Scientist: Which surface of the target, a tail assembly chaperone, does this 83-residue minibinder cover? Here are the sequences.

Target: MTSDEDLEYTLESTTRTFTVVLHNAPATKRPYATMAMLPTRAIITECTGGRSPDVNLHGFLILNGKPTKRTTDERFGDVLNPSERMNHAPDWVRDLVADVLAKADGDE

Starting binder: MSLAEKILSSGKSRKEIIEILKEFLKEAKKSKYYAKKLVSDLEKILNDLINKKLSDDDFERLVKYAVEYYEFIMDGEVLGLNN

The predicted pose of the binder on its target:
């Protein structure tokens, strides 16, 4: 009779995705002044293994302070690490990510 | 797929993509319905694409912005928007 064999494996990564509805997010400025974005949703993607989360904001283009019906998105990578990137995540995005992850990781 | 995604996934070089965006700017300048500020921003984006050393991520981000400005300008012409 063959002996029992345990399957050997190594968990390489885990990915969590959070879809967040934003009710009162501030408009997100862009480096070119005429258009901005009103976020209404954030998609937060966390993968274990070293990188901090990515965030994709979805929402509506704002022209001269007025929301339009055109949709857009804005992606920020590695949002919990300081960066010299051209398009840094705003503080409220970093705060949102930290809060969502803290709540998902439990009541501690 | 968005127009920006089609351009970026086309296999074209950065130089070829910049030439496409130059044609977009030329067309946007002919529009009676554009706001000068929108065209000015599109011009700034194109200048940065030509003159700055950009990472791939930043290049793609600026192409996306340029296409958004172009499409908004051209939608205004089709829809008769002037504001």
């Amino acid at each position: 009779m063959t002996s029992d064999e345990d399957l050997e494996y190594t968990l390489e990564s885990t990915t969590r995705t959070f879809t967040v509805v934003l009710h009162n997010a501030p408009a997100t400025k862009r480096p070119y002044a005429t258009m901005a974005m009103l976020p209404t949703r954030a998609i937060i993607t966390e993968c274990t293994g070293g990188r901090s989360p990515d965030v994709n904001l979805h929402g509506f283009l704002i022209l001269n302070g007025k929301p339009t019906k055109r949709t857009t998105d804005e992606r920020f990578g590695d949002v919990l690490n300081p960066s010299e990137r051209m398009n840094h995540a705003p503080d409220w995005v970093r705060d949102l990510v930290a809060d969502v992850l803290a709540k998902a990781d439990g009541d501690e | 797929m968005s127009l920006a995604e089609k351009i970026l996934s086309s296999g074209k070089s950065r130089k070829e993509i910049i030439e496409i965006l130059k044609e977009f700017l030329k067309e946007a300048k002919k529009s009676k319905y554009y706001a000068k500020k929108l065209v000015s921003d599109l011009e700034k984006i194109l200048n940065d694409l030509i003159n700055k050393k950009l990472s791939d991520d930043d290049f793609e981000r600026l192409v996306k912005y340029a296409v958004e400005y172009y499409e908004f300008i051209m939608d205004g012409e089709v829809l008769g928007l002037n504001n």

Colleague: It covers the target loop from R30 to M35 and the strands and loop from L63 to R75, using its third and fourth helices. That surface mixes oily side chains, such as Y32 and M35, with charged ones, such as R30, R70 and D73. All structures and outcomes here are computed, and none is measured in an assay. Each trial is compared with the reference, the best design so far.

Scientist: What does K64A do, in the binder's fourth helix?

Colleague: It is predicted to destabilize the complex. The lysine forms a salt bridge with target D73 and a hydrogen bond to its backbone. Alanine, short and uncharged, makes neither.

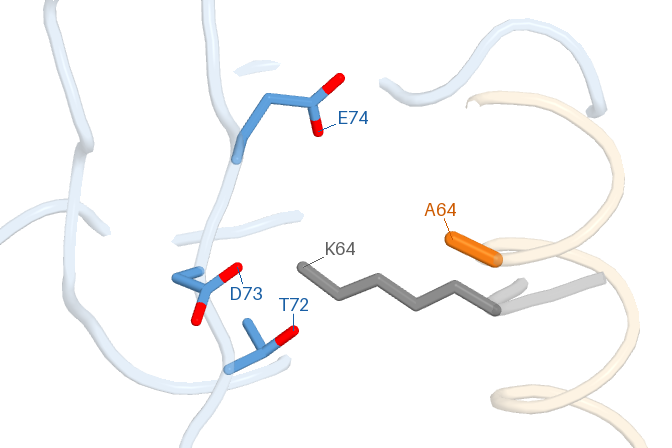
K64A near target T72, D73 and E74, with the old side chain gray, the new one orange and target residues blue. Only one of the repeated predictions is pictured each time, with dashes for its possible hydrogen bonds; the text counts only contacts that most of the models share.

Scientist: And K37Y/L62M, in the third and fourth helices?

Colleague: The pair is predicted to destabilize the complex. Binder K37 only grazes target T34, while L62 rests against target Y32 and M86. The variant has no reliable pose, so I cannot trace the loss to either change.

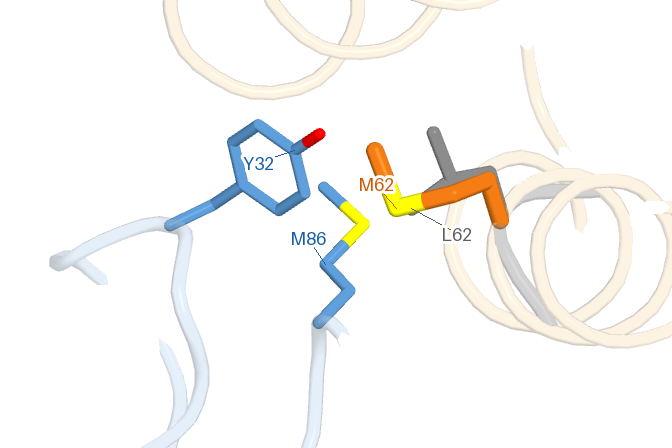
L62M near target Y32 and M86, with the variant overlaid on the earlier pose.

Scientist: How does K37H/F72D fare?

Colleague: A large destabilization is predicted, and the binder's placement becomes uncertain. Its F72, in the fourth helix, lies against target M35, L63, T68 and R70. Putting a charge on that partly oily patch is plausibly costly, though K37H may contribute.

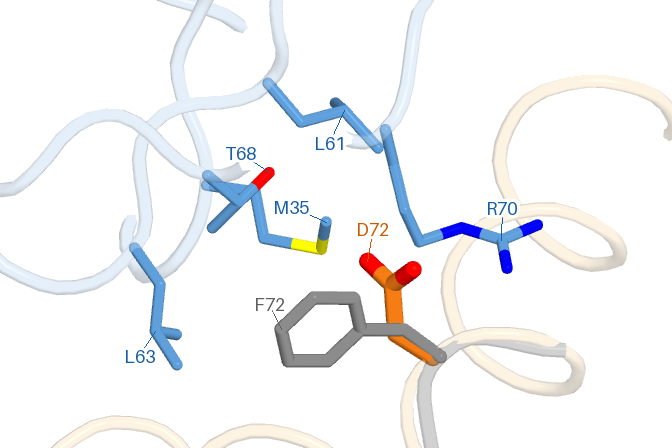
F72D near target M35, L63 and R70, with the variant overlaid on the earlier pose.

Scientist: What about L62A/E68Q?

Colleague: These are predicted to destabilize the complex, with no dependable pose. Binder E68, also in the fourth helix, pairs with target R30 and hydrogen-bonds to target T72. Glutamine lacks its charge, and alanine offers less surface than leucine, so either could matter.

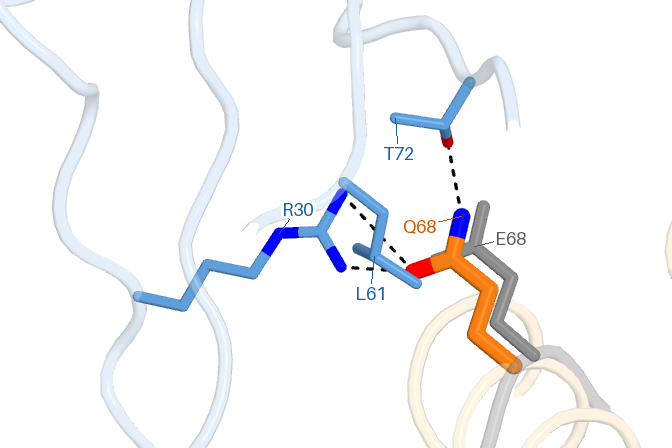
E68Q near target R30, L61 and T72.

Scientist: Suppose we make K37L/L62K.

Colleague: The complex is predicted to be much less stable, and the pose is unresolved. Lysine brings a charge to where leucine meets target Y32 and M86, a likely mismatch, but its effect cannot be separated from that of K37L.

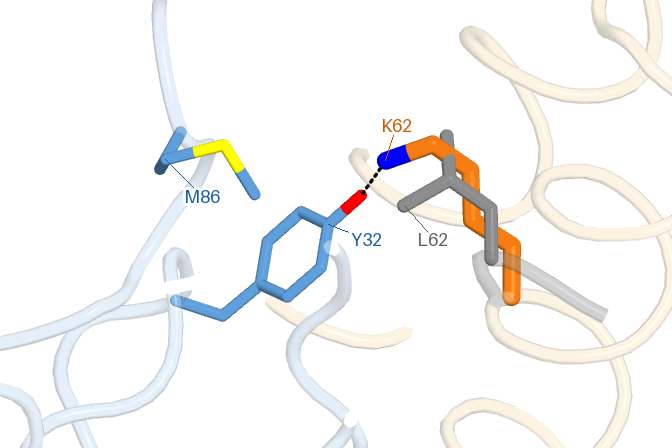
L62K near target Y32 and M86.

Scientist: What happens with R61W, in the fourth helix?

Colleague: It is predicted to destabilize the complex. Arginine makes a salt bridge with target E74 and a hydrogen bond to the backbone of target R75. Tryptophan hydrogen-bonds to E74 and adds packing against target P31 and M86, which apparently cannot repay the lost charge pair and backbone bond.

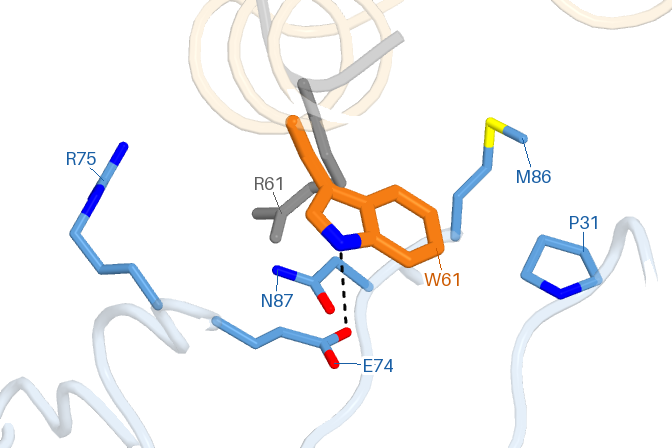
R61W near target P31, E74, R75 and M86.

Scientist: And E68R alone?

Colleague: That is predicted to destabilize the complex severely. No trustworthy pose emerges, but a positive side chain replaces the partner of target R30, so attraction probably turns into repulsion.

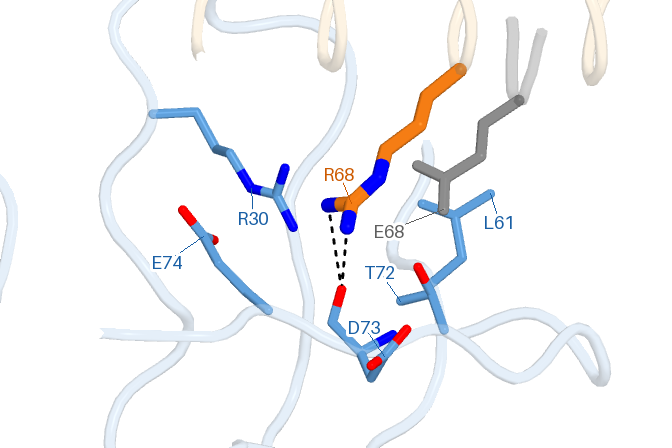
E68R near target R30, T72 and E74.

Scientist: What does I45K do, in the third helix?

Colleague: The prediction is a less stable complex, with an uncertain pose. Isoleucine sits against the ring of target Y32, and a charged lysine may be a poorer cover for it.

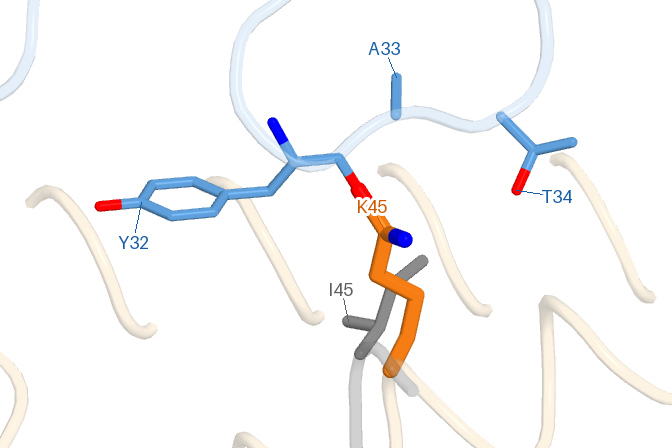
I45K near target Y32, A33 and T34.

Scientist: How about K52E/F72L?

Colleague: Predicted stability is essentially unchanged, so neither is kept. Binder position 52, in a loop, has no lasting target contact either way. Leucine at 72 retains target M35 and R70 while losing L63 and T68, which suggests the aromatic ring is dispensable.

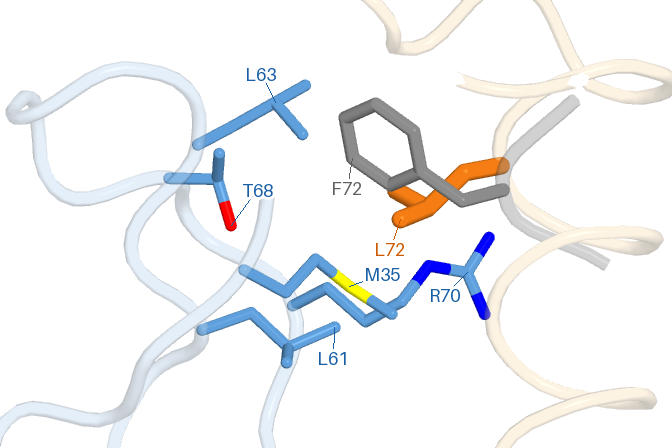
F72L near target M35, L63, T68 and R70.

Scientist: And Y69F/E71F, both in the fourth helix?

Colleague: Together they are predicted to destabilize the complex, and the pose is unreliable. Binder Y69 hydrogen-bonds to the backbone of target Y32 and M35, and E71 pairs with target R70. The phenylalanines remove both the hydroxyl and the charge, so the cost cannot be assigned to one.

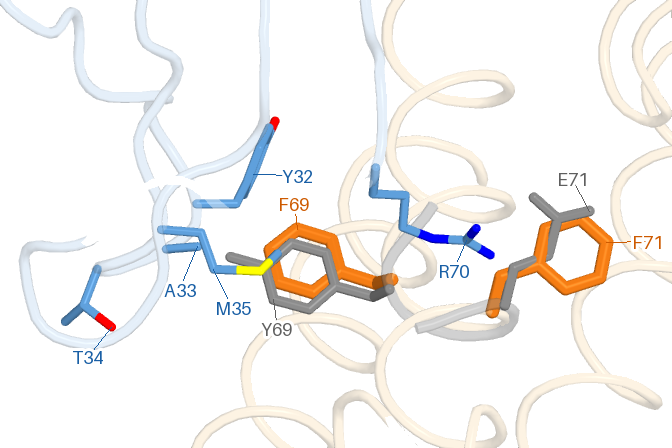
Y69F/E71F near target Y32, M35 and R70.

Scientist: What about K64N?

Colleague: It is predicted to destabilize the complex. Asparagine is polar, yet like alanine it loses the hold on target D73. The position seems to need lysine's reach and positive charge.

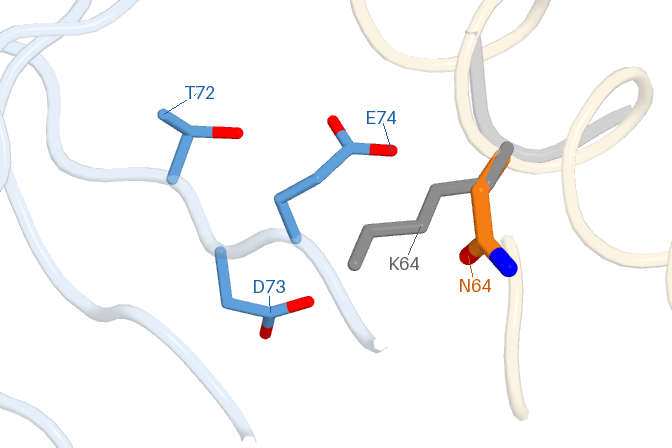
K64N near target T72, D73 and E74.

Scientist: And E68F?

Colleague: A sharp drop in stability is predicted, without a credible pose. Phenylalanine can replace neither the salt bridge to target R30 nor the hydrogen bond to target T72. Along with E68R, this points to a need for an acid here.

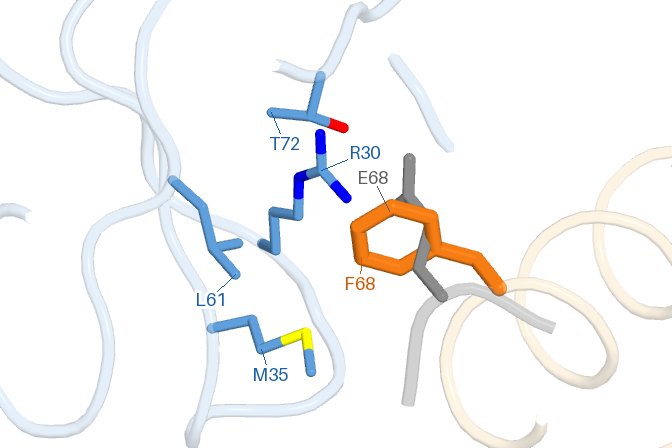
E68F near target R30, M35 and T72.

Scientist: Where does I45M/L62F leave us?

Colleague: With a complex predicted to be less stable. Methionine at 45 still touches target Y32, but phenylalanine at 62 trades target Y32 and M86 for P31. Binder Y65 also loses Y32, and binder D41 loses a bond to the target backbone. The bulkier ring may disturb the fit along this loop, though it is not tested alone.

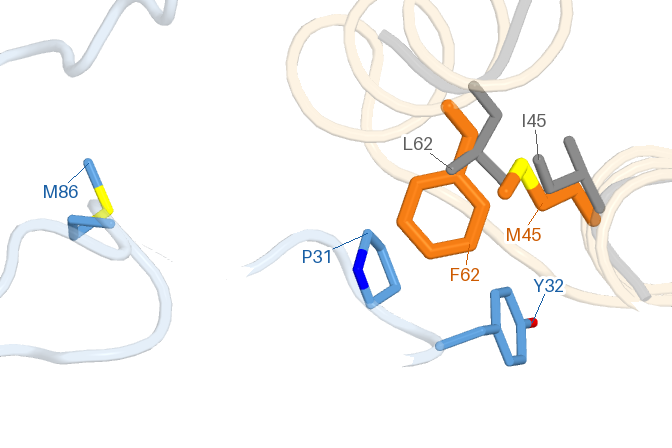
I45M/L62F near target P31, Y32 and M86.

Scientist: What does F72V do?

Colleague: It is predicted to stabilize the complex and becomes the reference. Valine keeps target M35 and R70 but gives up L63 and T68. Binder Y69 gains contact with target Y32, while binder K64 loses its backbone bond. A small nonpolar group may let the helix settle differently, but leucine touches the same residues with no gain alongside K52E, so contacts explain this only partly.

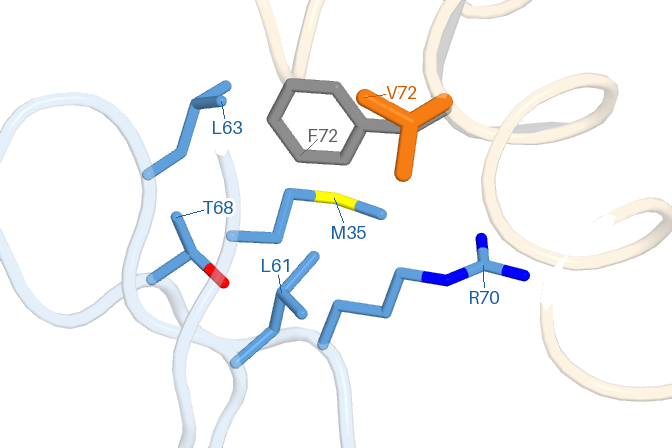
F72V near target M35, L63, T68 and R70.

Scientist: And L79E/G80Y, in the loop after the fourth helix?

Colleague: The pair is predicted to stabilize the complex, and both join F72V in the reference. Before, binder L79 just brushes target L63 and G80 has no steady contact. Now E79 makes a salt bridge and a backbone-to-backbone hydrogen bond with target K69, while Y80 lies against target L63, K66 and T68. Binder V78 also reaches L63 and T68. The enlarged interface probably explains the gain, though the changes are not tested separately.

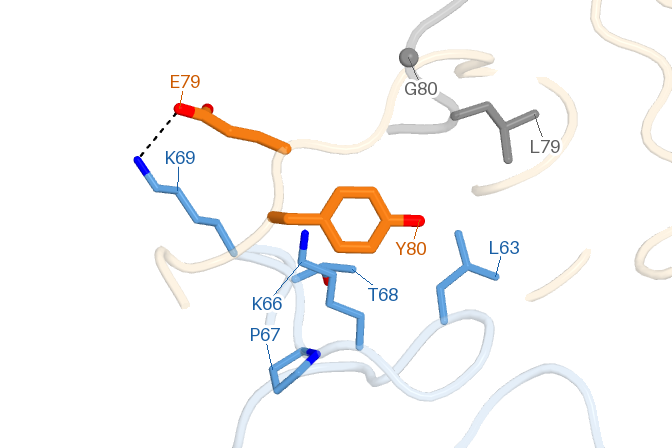
L79E/G80Y near target L63, K66, T68 and K69, with the old binder overlaid on the new pose.

Scientist: How does E68D/Y69M compare with that?

Colleague: It is predicted to destabilize the complex. Aspartate keeps the bonds to target R30 and T72 but loses glutamate's contact with target L61. Methionine retains only target M35, dropping tyrosine's backbone hydrogen bonds and its contacts with target Y32 and T34. Either loss could be responsible.

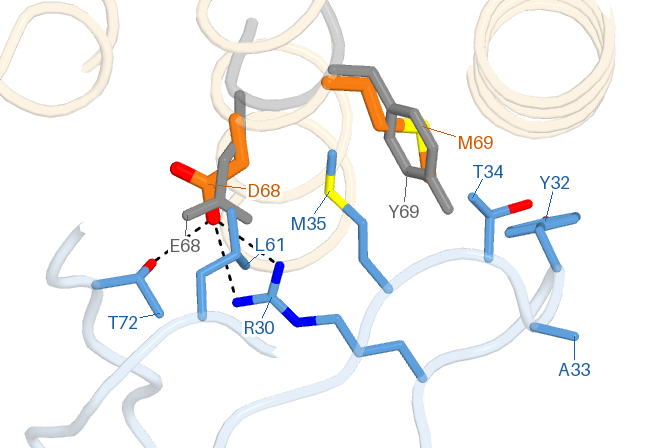
E68D/Y69M near target R30, Y32, M35 and L61.

Scientist: What about D41M/L62M?

Colleague: These are predicted to stabilize the complex, and both are carried forward. Binder D41, in the third helix, hydrogen-bonds to target A33 and T34, whereas methionine scarcely reaches A33. Binder L38 and K44 lose contacts too. Meanwhile M62 stays on target Y32, which binder D58 and R61 now also engage. The grip seems to shift toward the fourth helix. L62M also appears in a destabilizing pair with K37Y, so its partner or the background presumably matters.

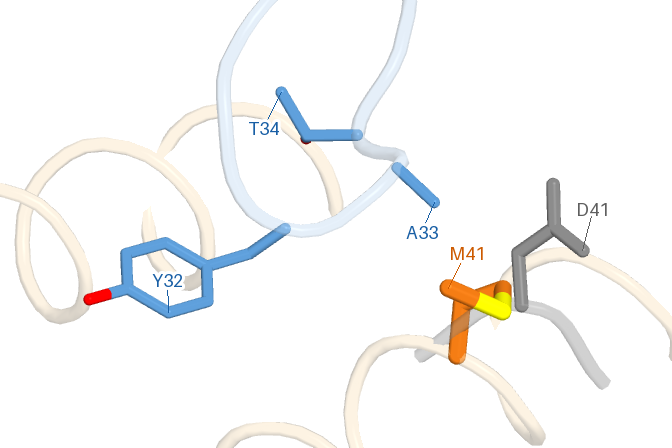
D41M near target Y32, A33 and T34.

Scientist: And D48I/Y69I?

Colleague: No real difference in stability is predicted, so the reference stands. Binder D48, in the third helix, has no stable contact by now, and isoleucine only skims target Y32. In this reference binder Y69 touches just target M35, which isoleucine also does, perhaps explaining why it is tolerated.

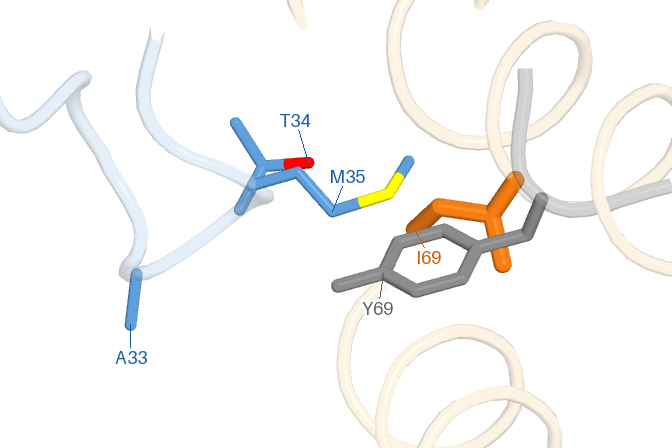
Y69I near target A33, T34 and M35.

Scientist: Which design is best overall?

Colleague: The one carrying D41M/L62M/F72V/L79E/G80Y. It is predicted to form a far more stable complex than the start, with a confidently modelled interface.

Final binder: MSLAEKILSSGKSRKEIIEILKEFLKEAKKSKYYAKKLVSMLEKILNDLINKKLSDDDFERMVKYAVEYYEVIMDGEVEYLNN

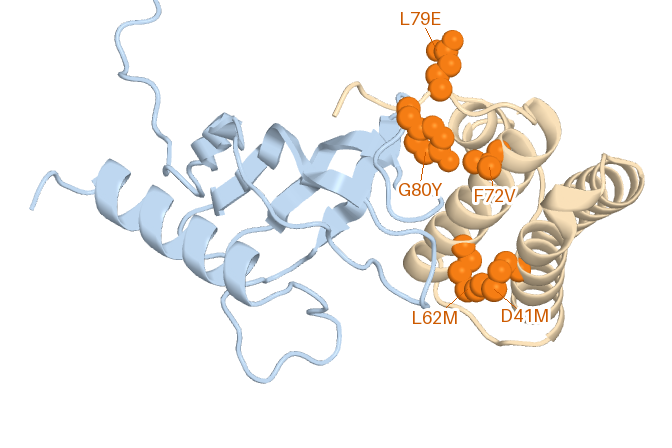
The final complex, with the target pale blue, the binder pale orange and side chains that differ from the start as orange spheres.

Scientist: So what does this target want from a binder?

Colleague: The predictions favor a fourth helix whose charges complement the target's: R61 for target E74, K64 for target D73 and E68 for target R30. Binder E71 and D75 pair with target R70, and D57 with target R75, though none of these is tested alone.

Binder M62 and Y65 cover target Y32, and position 69 needs a hydrophobic surface for target M35. At 72, a small nonpolar valine is favored. The following loop extends the interface, with binder V78, Y80 and L81 against target T68 and its neighbors, and E79 bonded to the backbone of target K69.

The predictions argue against removing the positive charge at binder 61 or 64, putting a basic or aromatic group at 68, or placing lysine at 45. Less certainly, since they come from paired changes, they also disfavor a charge at 62 or 72 and a bulky ring at 62.